# Practice questions on a 65-residue minibinder for a PadR family regulator

The target is a PadR family transcriptional regulator from Bacillales, possibly one domain of it: MNGLSYALLAMLVRKPCSGYELAKMMEVFWQAKHSQIYPLLAKLEEQALLTSENVEQTGKPNKKIYHITDSGRQTLKNWTSKSPALPVARDEFLIKAYALSLSELSTAKRLFHDRIAYYQTTSETRKAKIASIIEESGGRVPEFGELQFGRYIVHNRKLKMEEEEIKWCNWVLSLLDPADTN
The starting binder is a 65-residue minibinder: SMTKEEVVERLRELKRRYQEAKANGSDEEELDDYADEMYQIYAEFMKSDPEAAEEIYEEILEDLE

Folding the sequences together gives this model.
């Protein structure tokens, strides 16, 4: 079982989901391709860690909904009690930043401005997601024993990371052109 | 189970319907359902012919990612 398998099981603990919903939800962890997710869901079903149901829809394509099983819950519970592996993160942008002196100044500024714009957009979407989690939780921050707790703290962490990335980019831009940061 | 040709034909028809629904302003949930069905067919075919499934993915499905 790999990290993607555990992520799919973890997301199904709260509610049944389609494969497409699970792919959207994966973004809080890392970007996973549908071509990786759908075959893996089939394998997890073969292992009886989840089941599926086909939901027929009038005037719409049929929808396949996955449900975590008791075996899936136990497998996930056992895994969560183990120490996590060290994170492995690769960020192409950091490599480009490391070699930044090979770039023209205007190119370097564009790289950082584009990254700011990207994270401004994602952080606004993240704030809306966190607000919706709070609303779904009765207008209050979820407590430890509630199904929304883990989802809340992980999205909250990601927001902090997205905001810190913007701060870092602005700091680099101040080094590239001190007059522009005034 | 479906042959490679049957999978390609089905996926191209679903993709056409997806593109038509998108052009007509269908909501995101309906578009998601079309995509879900295409990826389910892909995953089922992957069980029987992984190499052919990868070729089909690259030809038909990759641009949906």
């Amino acid at each position: 079982m790999n990290g993607l398998s555990y992520a799919l099981l973890a997301m199904l603990v709260r509610k049944p989901c389609s494969g497409y919903e699970l792919a959207k939800m994966m973004e809080v962890f890392w970007q996973a391709k549908h071509s990786q997710i759908y075959p893996l869901l089939a394998k997890l079903e073969e292992q009886a860690l989840l089941t599926s149901e086909n939901v027929e829809q009038t005037g719409k394509p049929n929808k396949k909904i996955y449900h975590i099983t008791d075996s899936g819950r136990q497998t996930l519970k056992n895994w969560t009690s183990k120490s996590p592996a060290l994170p492995v993160a690769r960020d192409e942008f950091l490599i480009k930043a490391y070699a930044l002196s090979l770039s023209e100044l205007s190119t370097a500024k564009r790289l950082f401005h584009d990254r700011i714009a990207y994270y401004q957009t994602t952080s606004e979407t993240r704030k809306a997601k966190i607000a919706s989690i709070i609303e779904e939780s009765g207008g209050r921050v979820p407590e430890f024993g509630e199904l929304q707790f883990g989802r809340y703290i992980v999205h909250n962490r990601k927001l902090k990371m997205e905001e810190e990335e913007i701060k870092w980019c602005n700091w680099v831009l101040s080094l590239l052109d001190p007059a522009d940061t005034n | 189970s479906m042959t490679k040709e049957e999978v390609v034909e089905r996926l191209r028809e679903l993709k056409r319907r997806y593109q038509e629904a998108k052009a007509n302003g269908s909501d995101e949930e309906e578009l998601d359902d079309y995509a879900d069905e295409m990826y389910q067919i892909y995953a089922e075919f992957m069980k029987s012919d992984p190499e052919a499934a990868e070729e089909i993915y690259e030809e038909i499905l990759e641009d949906l990612e």

PadR proteins are bacterial transcription factors that bind DNA. Every structure and outcome below is a prediction model's view of the interface, not a laboratory measurement. Each mutant is compared with the incumbent, the best design so far.

The site on the target combines a helical face (Tyr20, Lys24, His34, Ser35, Tyr38, Pro39) with a lysine-rich strand and loop region (Gln57, Lys60, Pro61, Lys63, Lys64, Tyr66). In the starting model, binder helix 2 covers most of it. Its acids Glu28, Glu29, Asp32 and Asp33 form salt bridges with target lysines, Asp36 hydrogen-bonds to Tyr38, and Tyr39, Tyr42 and Ala43 lie against the helical face. Tyr57 on helix 3 touches Ser35, and Glu65, in the C-terminal loop, reaches Lys33, His34 and Ser35.

1. What happens when E30L/E65D changes one acid on helix 2 to leucine and shortens another in the C-terminal loop? Predicted affinity increases, and the mutant becomes the incumbent. Glu30 has no steady target contact, whereas Leu30 rests against Lys60. Asp65 keeps the contacts of Glu65 with Lys33, His34 and Ser35 and adds a side-chain hydrogen bond to Ser35. Asp33 also gains a salt bridge with Lys60. The shorter acid may suit this spot better, but the pair does not show which mutation matters.

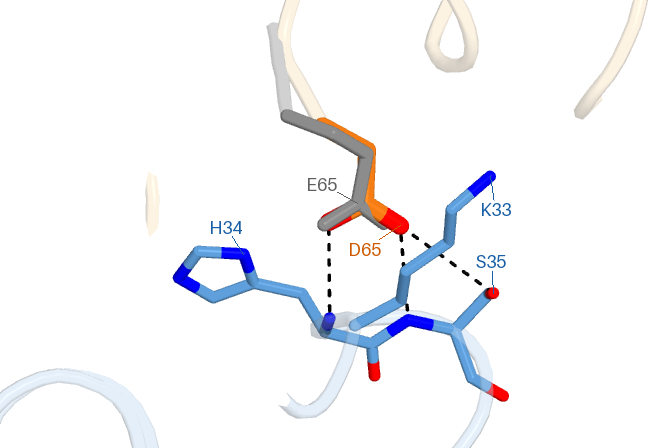
Close-up of E65D, old side chain gray, new one orange, with target residues Lys33, His34 and Ser35 in blue. Here and below, any dashes link polar atoms that lie close in one sampled model; some don't hold up in repeat predictions, and the text doesn't count them.

2. Ala43 sits on helix 2; how does the larger, charged side chain of A43E fare there? Predicted affinity decreases, so the incumbent stays. Ala43 lies against Tyr38 and Pro39 of the target, and Glu43 still does, but neighboring Tyr42 loses its contact with Pro39. A likely reason is that a negative charge gains little beside these largely nonpolar surfaces.

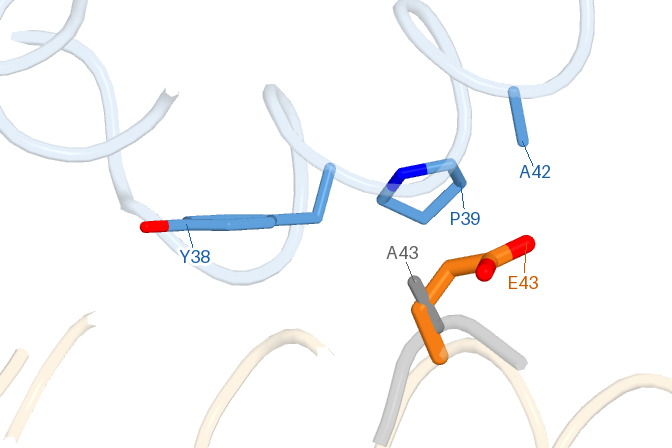
Close-up of A43E with target residues Tyr38, Pro39 and Ala42.

3. Does the loop position 65 need its acid, or will the small side chain of D65A do? Predicted affinity decreases, and Asp65 is kept. The aspartate touches Lys33 and His34 and hydrogen-bonds to His34 and Ser35, including their backbones; Ala65 has no steady target contact. Tyr39 newly touches Tyr20, which does not appear to compensate. Alanine's side chain can neither hydrogen-bond nor carry charge, which probably explains the loss.

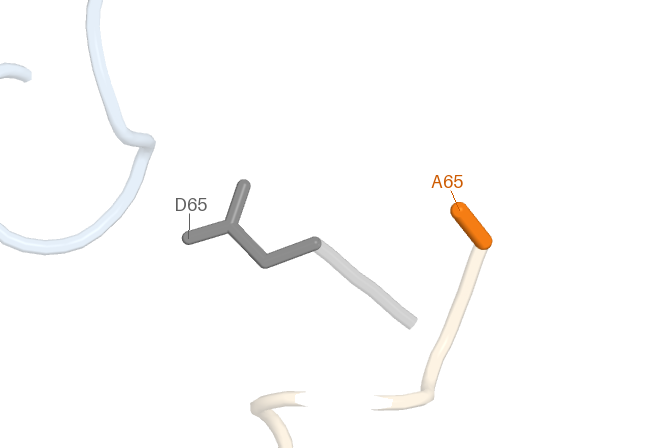
Close-up of D65A, with the old binder laid onto the new pose; no target residue is close enough to be drawn.

4. Can helix 2 exchange two acids for nonpolar side chains, as in D33V/D36W? Predicted affinity decreases sharply, and the incumbent is unchanged. Asp33 forms salt bridges with Lys60 and Lys63, hydrogen-bonds to Gln57 and touches Pro61, while Asp36 hydrogen-bonds to Tyr38 and the backbone of Tyr20. For the mutant, the model finds no placement it can trust, so new contacts cannot be read. Losing negative charge near the lysines is a plausible cause, though the mutations are not separated.

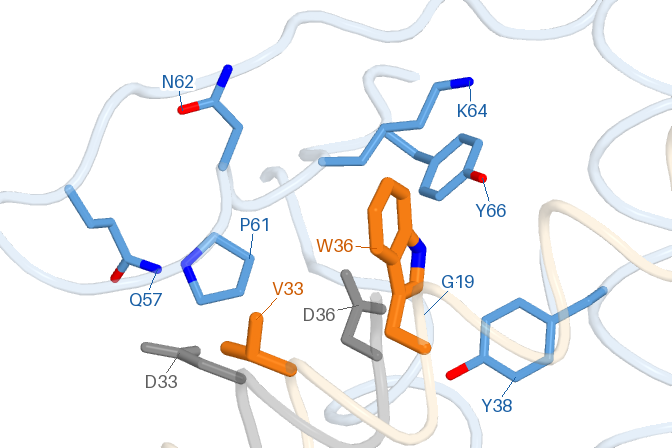
Close-up of D36W and D33V with target residues including Tyr38, Gln57, Pro61 and Tyr66.

5. What if helix 2 gains a long basic side chain and loses an aromatic one, in A35R/Y42L? Predicted affinity decreases, so neither mutation is carried forward. Arg35 keeps the contact of Ala35 with Tyr20 and adds a hydrogen bond to it. Tyr42, which lies against Ser35 and Pro39, gives way to a leucine with no steady target contact, and Asp33 loses its salt bridge with Lys60. The lost aromatic surface may contribute, but the pair leaves the blame open.

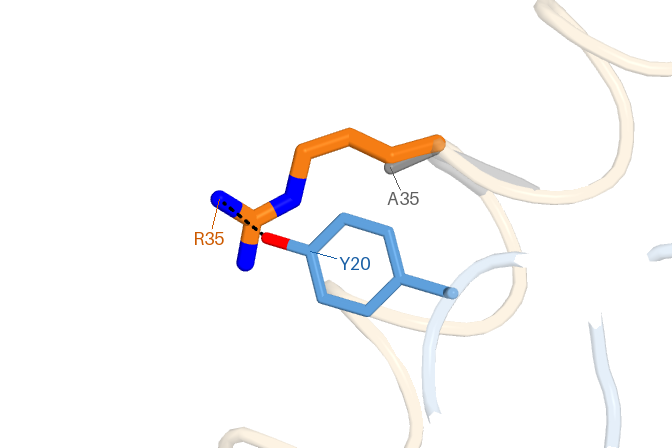
Close-up of A35R with target residue Tyr20.

6. Tyr39 is already aromatic; does the larger ring system of Y39W change anything? Predicted affinity increases, and Trp39 joins the incumbent. Tyr39 lies against His34 and Tyr38 on the target, and Trp39 covers these and reaches Ser35 as well. The broader aromatic surface is the likely benefit.

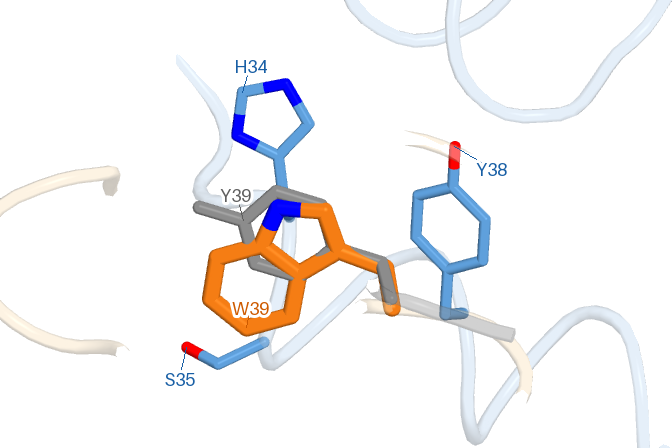
Close-up of Y39W with target residues His34, Ser35 and Tyr38.

7. If alanine is too small for position 65, is a bulkier nonpolar side chain, D65L, the remedy? Predicted affinity decreases sharply, and Asp65 stays. Its contacts with Lys33, His34 and Ser35 shrink to a glancing touch on His34. Elsewhere, Glu29 and Asp33 lose salt bridges with Lys60, while Glu37 gains a hydrogen bond to the backbone of Asn62. Leucine restores bulk but not polarity or charge, which suggests that those are what the position needs.

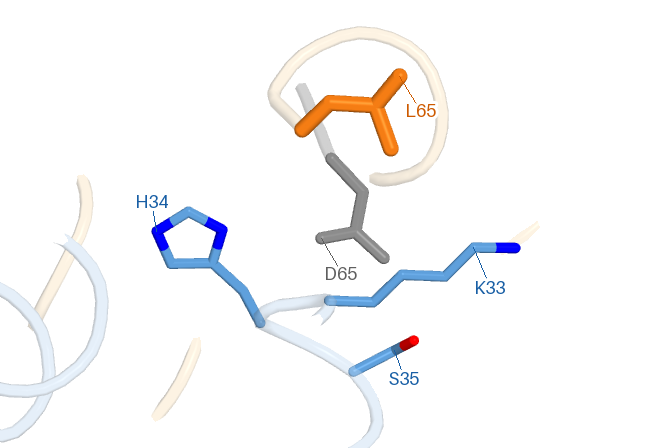
Close-up of D65L with target residues Lys33, His34 and Ser35.

8. Glutamate does poorly at position 43; what about a modest nonpolar enlargement, A43V? Predicted affinity barely moves, and the incumbent keeps Ala43. Valine lies against Tyr38 and Pro39 just as alanine does, although Tyr42 loses its contact with Ser35. Staying nonpolar probably makes this mutation easier to accommodate than glutamate.

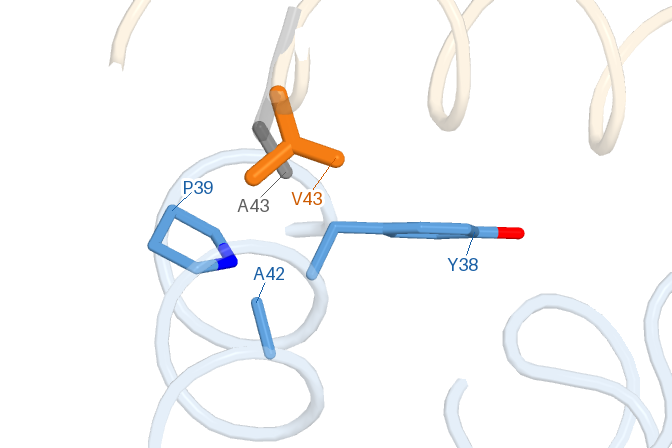
Close-up of A43V with target residues Tyr38, Pro39 and Ala42.

9. On helix 2, E29Q/M46I removes a charge at one position and reshapes a nonpolar side chain at another; what is the net effect? Predicted affinity is about the same, so the incumbent stands. Glu29 has salt bridges with Lys60 and Lys63, whereas Gln29 only grazes Lys63. Met46 scarcely meets Pro39, but Ile46 lies against it. A loss and a gain may offset each other, though this pair cannot prove it.

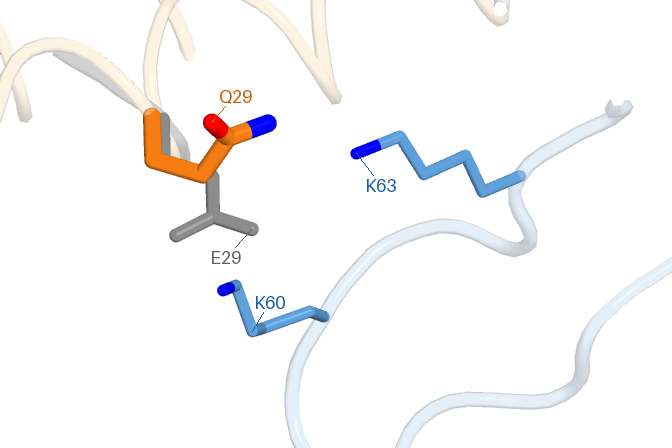
Close-up of E29Q with target residues Lys60 and Lys63.

10. Does Glu37 on helix 2 depend on its charge, or is E37Q just as good? Predicted affinity holds steady, and Glu37 remains in the incumbent. Either side chain rests against Pro61 of the target. Since proline carries no charge to pair with, the negative charge here probably matters little.

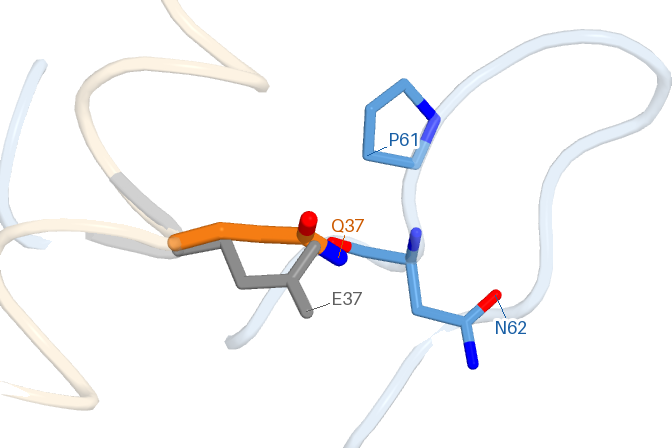
Close-up of E37Q with target residues Pro61 and Asn62.

11. How does the model judge E37A/Y42W, which trims one helix 2 side chain and enlarges another? Predicted affinity increases, and both mutations enter the incumbent. Ala37 still touches Pro61, and Trp42 still lies against Ser35 and Pro39. Around them, Asp33 now lies against Lys60 and Asp36 against Tyr20, while Glu29 loses its salt bridge with Lys63, Asp33 its contact with Pro61 and Ala43 its contact with Pro39. More aromatic surface at position 42 may help, but the contacts do not settle the cause, and neither mutation is tested alone.

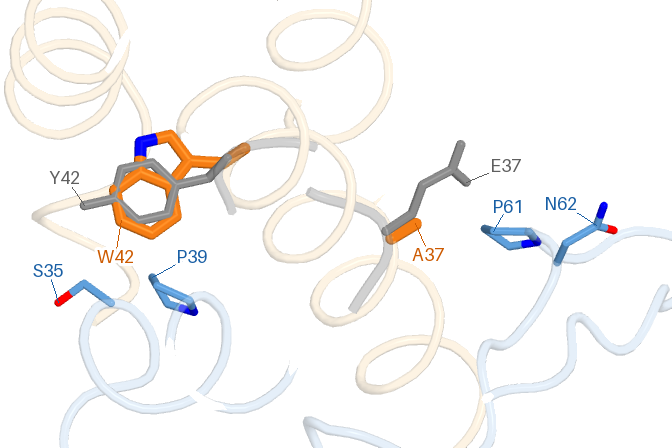
Close-up of Y42W and E37A with target residues Ser35, Pro39, Pro61 and Asn62.

12. Can the longer, neutral side chain of D36Q stand in for the helix 2 aspartate? Predicted affinity decreases sharply, and Asp36 is retained. The aspartate hydrogen-bonds to Tyr38 and to the backbone of Tyr20; Gln36 makes neither bond, lying instead against Tyr20 and Lys63. Gln40 also loses its hydrogen bond to Tyr66, and Asp65 loses contacts with His34, while Ala43 regains Pro39. The short, charged side chain seems to suit this spot in a way that glutamine does not.

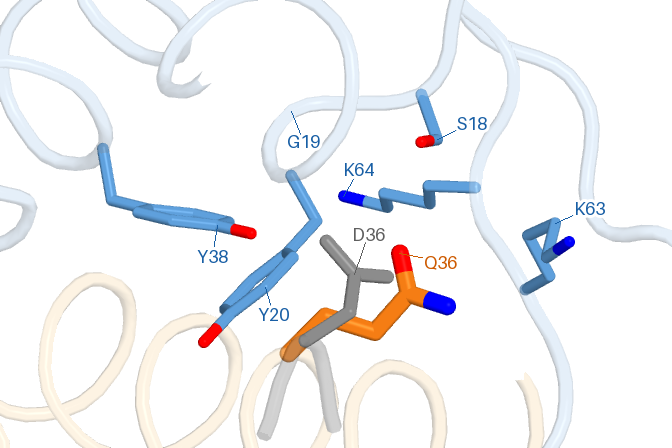
Close-up of D36Q with target residues including Tyr20, Tyr38, Lys63 and Lys64.

13. What follows from M46Y/Y57P, an aromatic side chain on helix 2 plus a proline within helix 3? Predicted affinity decreases, leaving the incumbent as it was. Tyr46 touches Pro39 as Met46 does, but Pro57 loses the contact of Tyr57 with Ser35. Asp33, Ala37 and Asp65 lose contacts with Lys60, Pro61 and Lys33 respectively. Trp39 gains Tyr20, and the backbone of Leu64 hydrogen-bonds to Tyr20. Proline fits poorly inside helices, so it is a reasonable suspect, though not an isolated one.

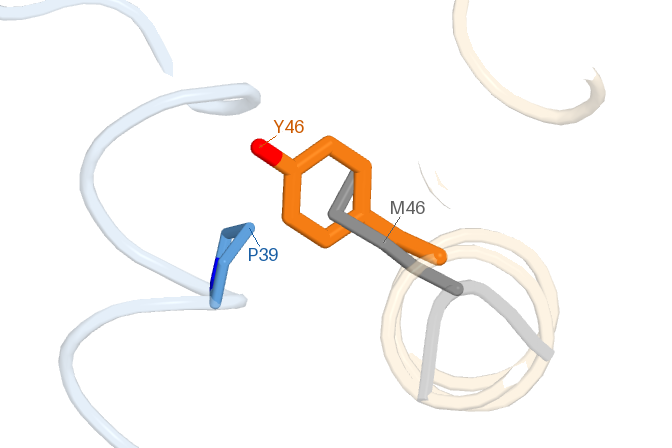
Close-up of M46Y with target residue Pro39.

14. Would neutral polar side chains serve at two contact positions, as in W39Q/D65N? Predicted affinity decreases sharply, and neither mutation is kept. Gln39 still touches His34 and Tyr38 but loses Ser35. Asn65 retains a hydrogen bond to His34, without the other contacts Asp65 makes with Lys33, His34 and Ser35. Asp33 and Met46 also lose contacts with Lys60 and Pro39. Reduced aromatic surface and lost charge could both contribute; their shares are unknown.

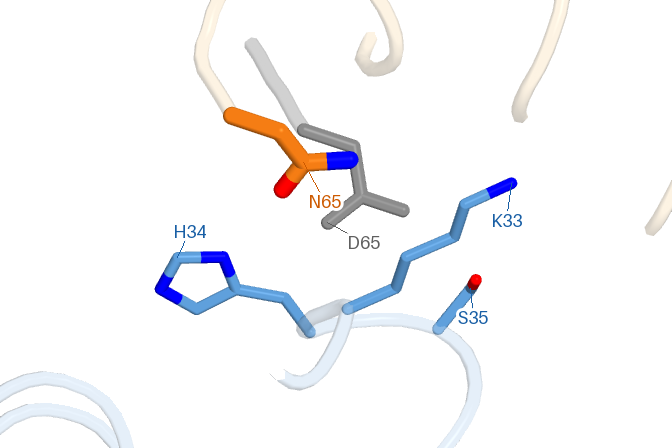
Close-up of D65N with target residues Lys33, His34 and Ser35.

15. What does D33R/W39S do by reversing a charge and shrinking an aromatic side chain on helix 2? Predicted affinity decreases sharply, and the incumbent holds. Asp33 pairs with Lys60 and Lys63 and hydrogen-bonds to Gln57, while Trp39 covers His34, Ser35 and Tyr38. The mutant has no reliable modelled placement, so its contacts say nothing. Arginine would be expected to repel the nearby lysines, but the serine may be harmful too.

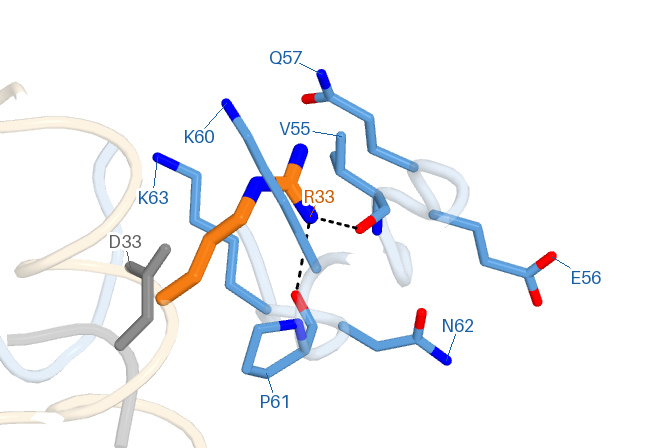
Close-up of D33R with target residues including Gln57, Lys60, Pro61 and Lys63.

16. Is any aromatic side chain enough at position 39, so that W39F is harmless? Predicted affinity decreases, and Trp39 stays. Phe39 still lies against His34 and Tyr38 but no longer reaches Ser35. Its smaller aromatic surface is the probable reason.

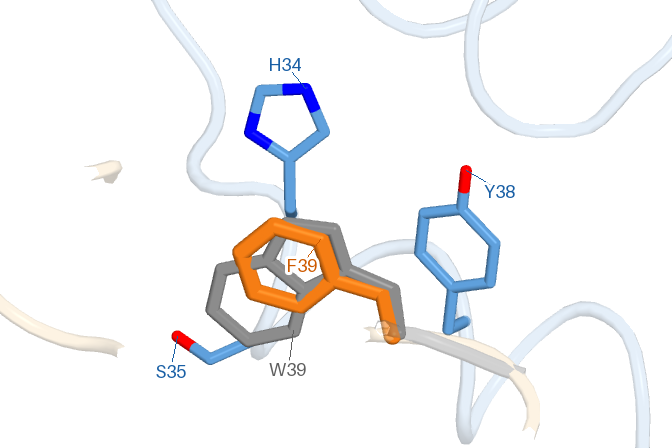
Close-up of W39F with target residues His34, Ser35 and Tyr38.

17. How much changes with Q40N/E62K, which shortens a helix 2 amide and reverses a charge on helix 3? Predicted affinity is essentially unchanged, and the incumbent is not replaced. Asn40 still lies against Tyr38 and Lys64 but lacks the hydrogen bond of Gln40 to Tyr66. Neither Glu62 nor Lys62 has a steady target contact. That hydrogen bond may add little, although the paired mutation leaves some doubt.

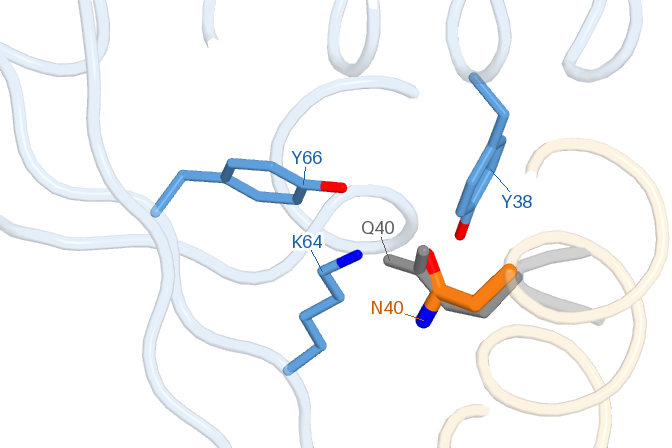
Close-up of Q40N with target residues Tyr38, Lys64 and Tyr66.

The best design overall is the incumbent carrying E30L/E37A/Y39W/Y42W/E65D, with predicted affinity far above the start: SMTKEEVVERLRELKRRYQEAKANGSDEELLDDYADAMWQIWAEFMKSDPEAAEEIYEEILEDLD

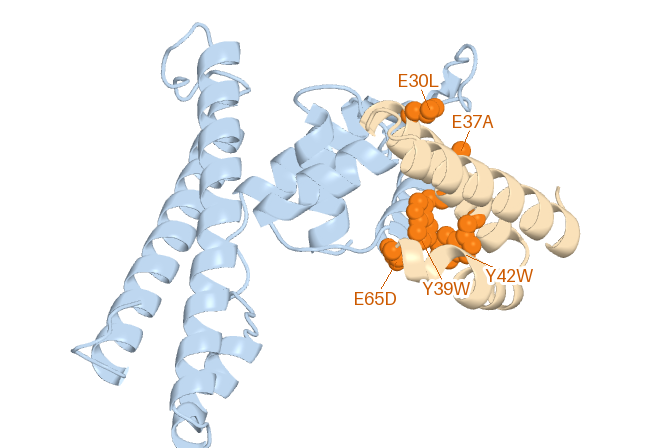
The whole final complex, target pale blue and binder pale orange, with side chains that differ from the start shown as orange spheres.

What does this target want from a binder? The predictions favor aspartate at 65, where alanine and leucine each do worse alone, and at 36, where glutamine does much worse. Aspartate at 33 also looks important beside Lys60 and Lys63, but it is replaced only in pairs. Against His34, Ser35 and Tyr38, position 39 favors tryptophan over tyrosine or phenylalanine. Tryptophan at 42 looks promising against Ser35 and Pro39, though it arrives together with E37A.

Position 43 favors a small nonpolar side chain: alanine and valine are comparable, while glutamate is worse. Position 37 tolerates the loss of its charge. Positions 29 and 40 also seem forgiving, with the caution that their mutations come in pairs. Leucine at 30 is likewise untested alone. The predictions advise against giving up the acids facing the lysines and His34 without good reason, shrinking the aromatic side chain at 39, or placing a charge at 43. Proline at 57 is best treated as a risk, not a settled fault.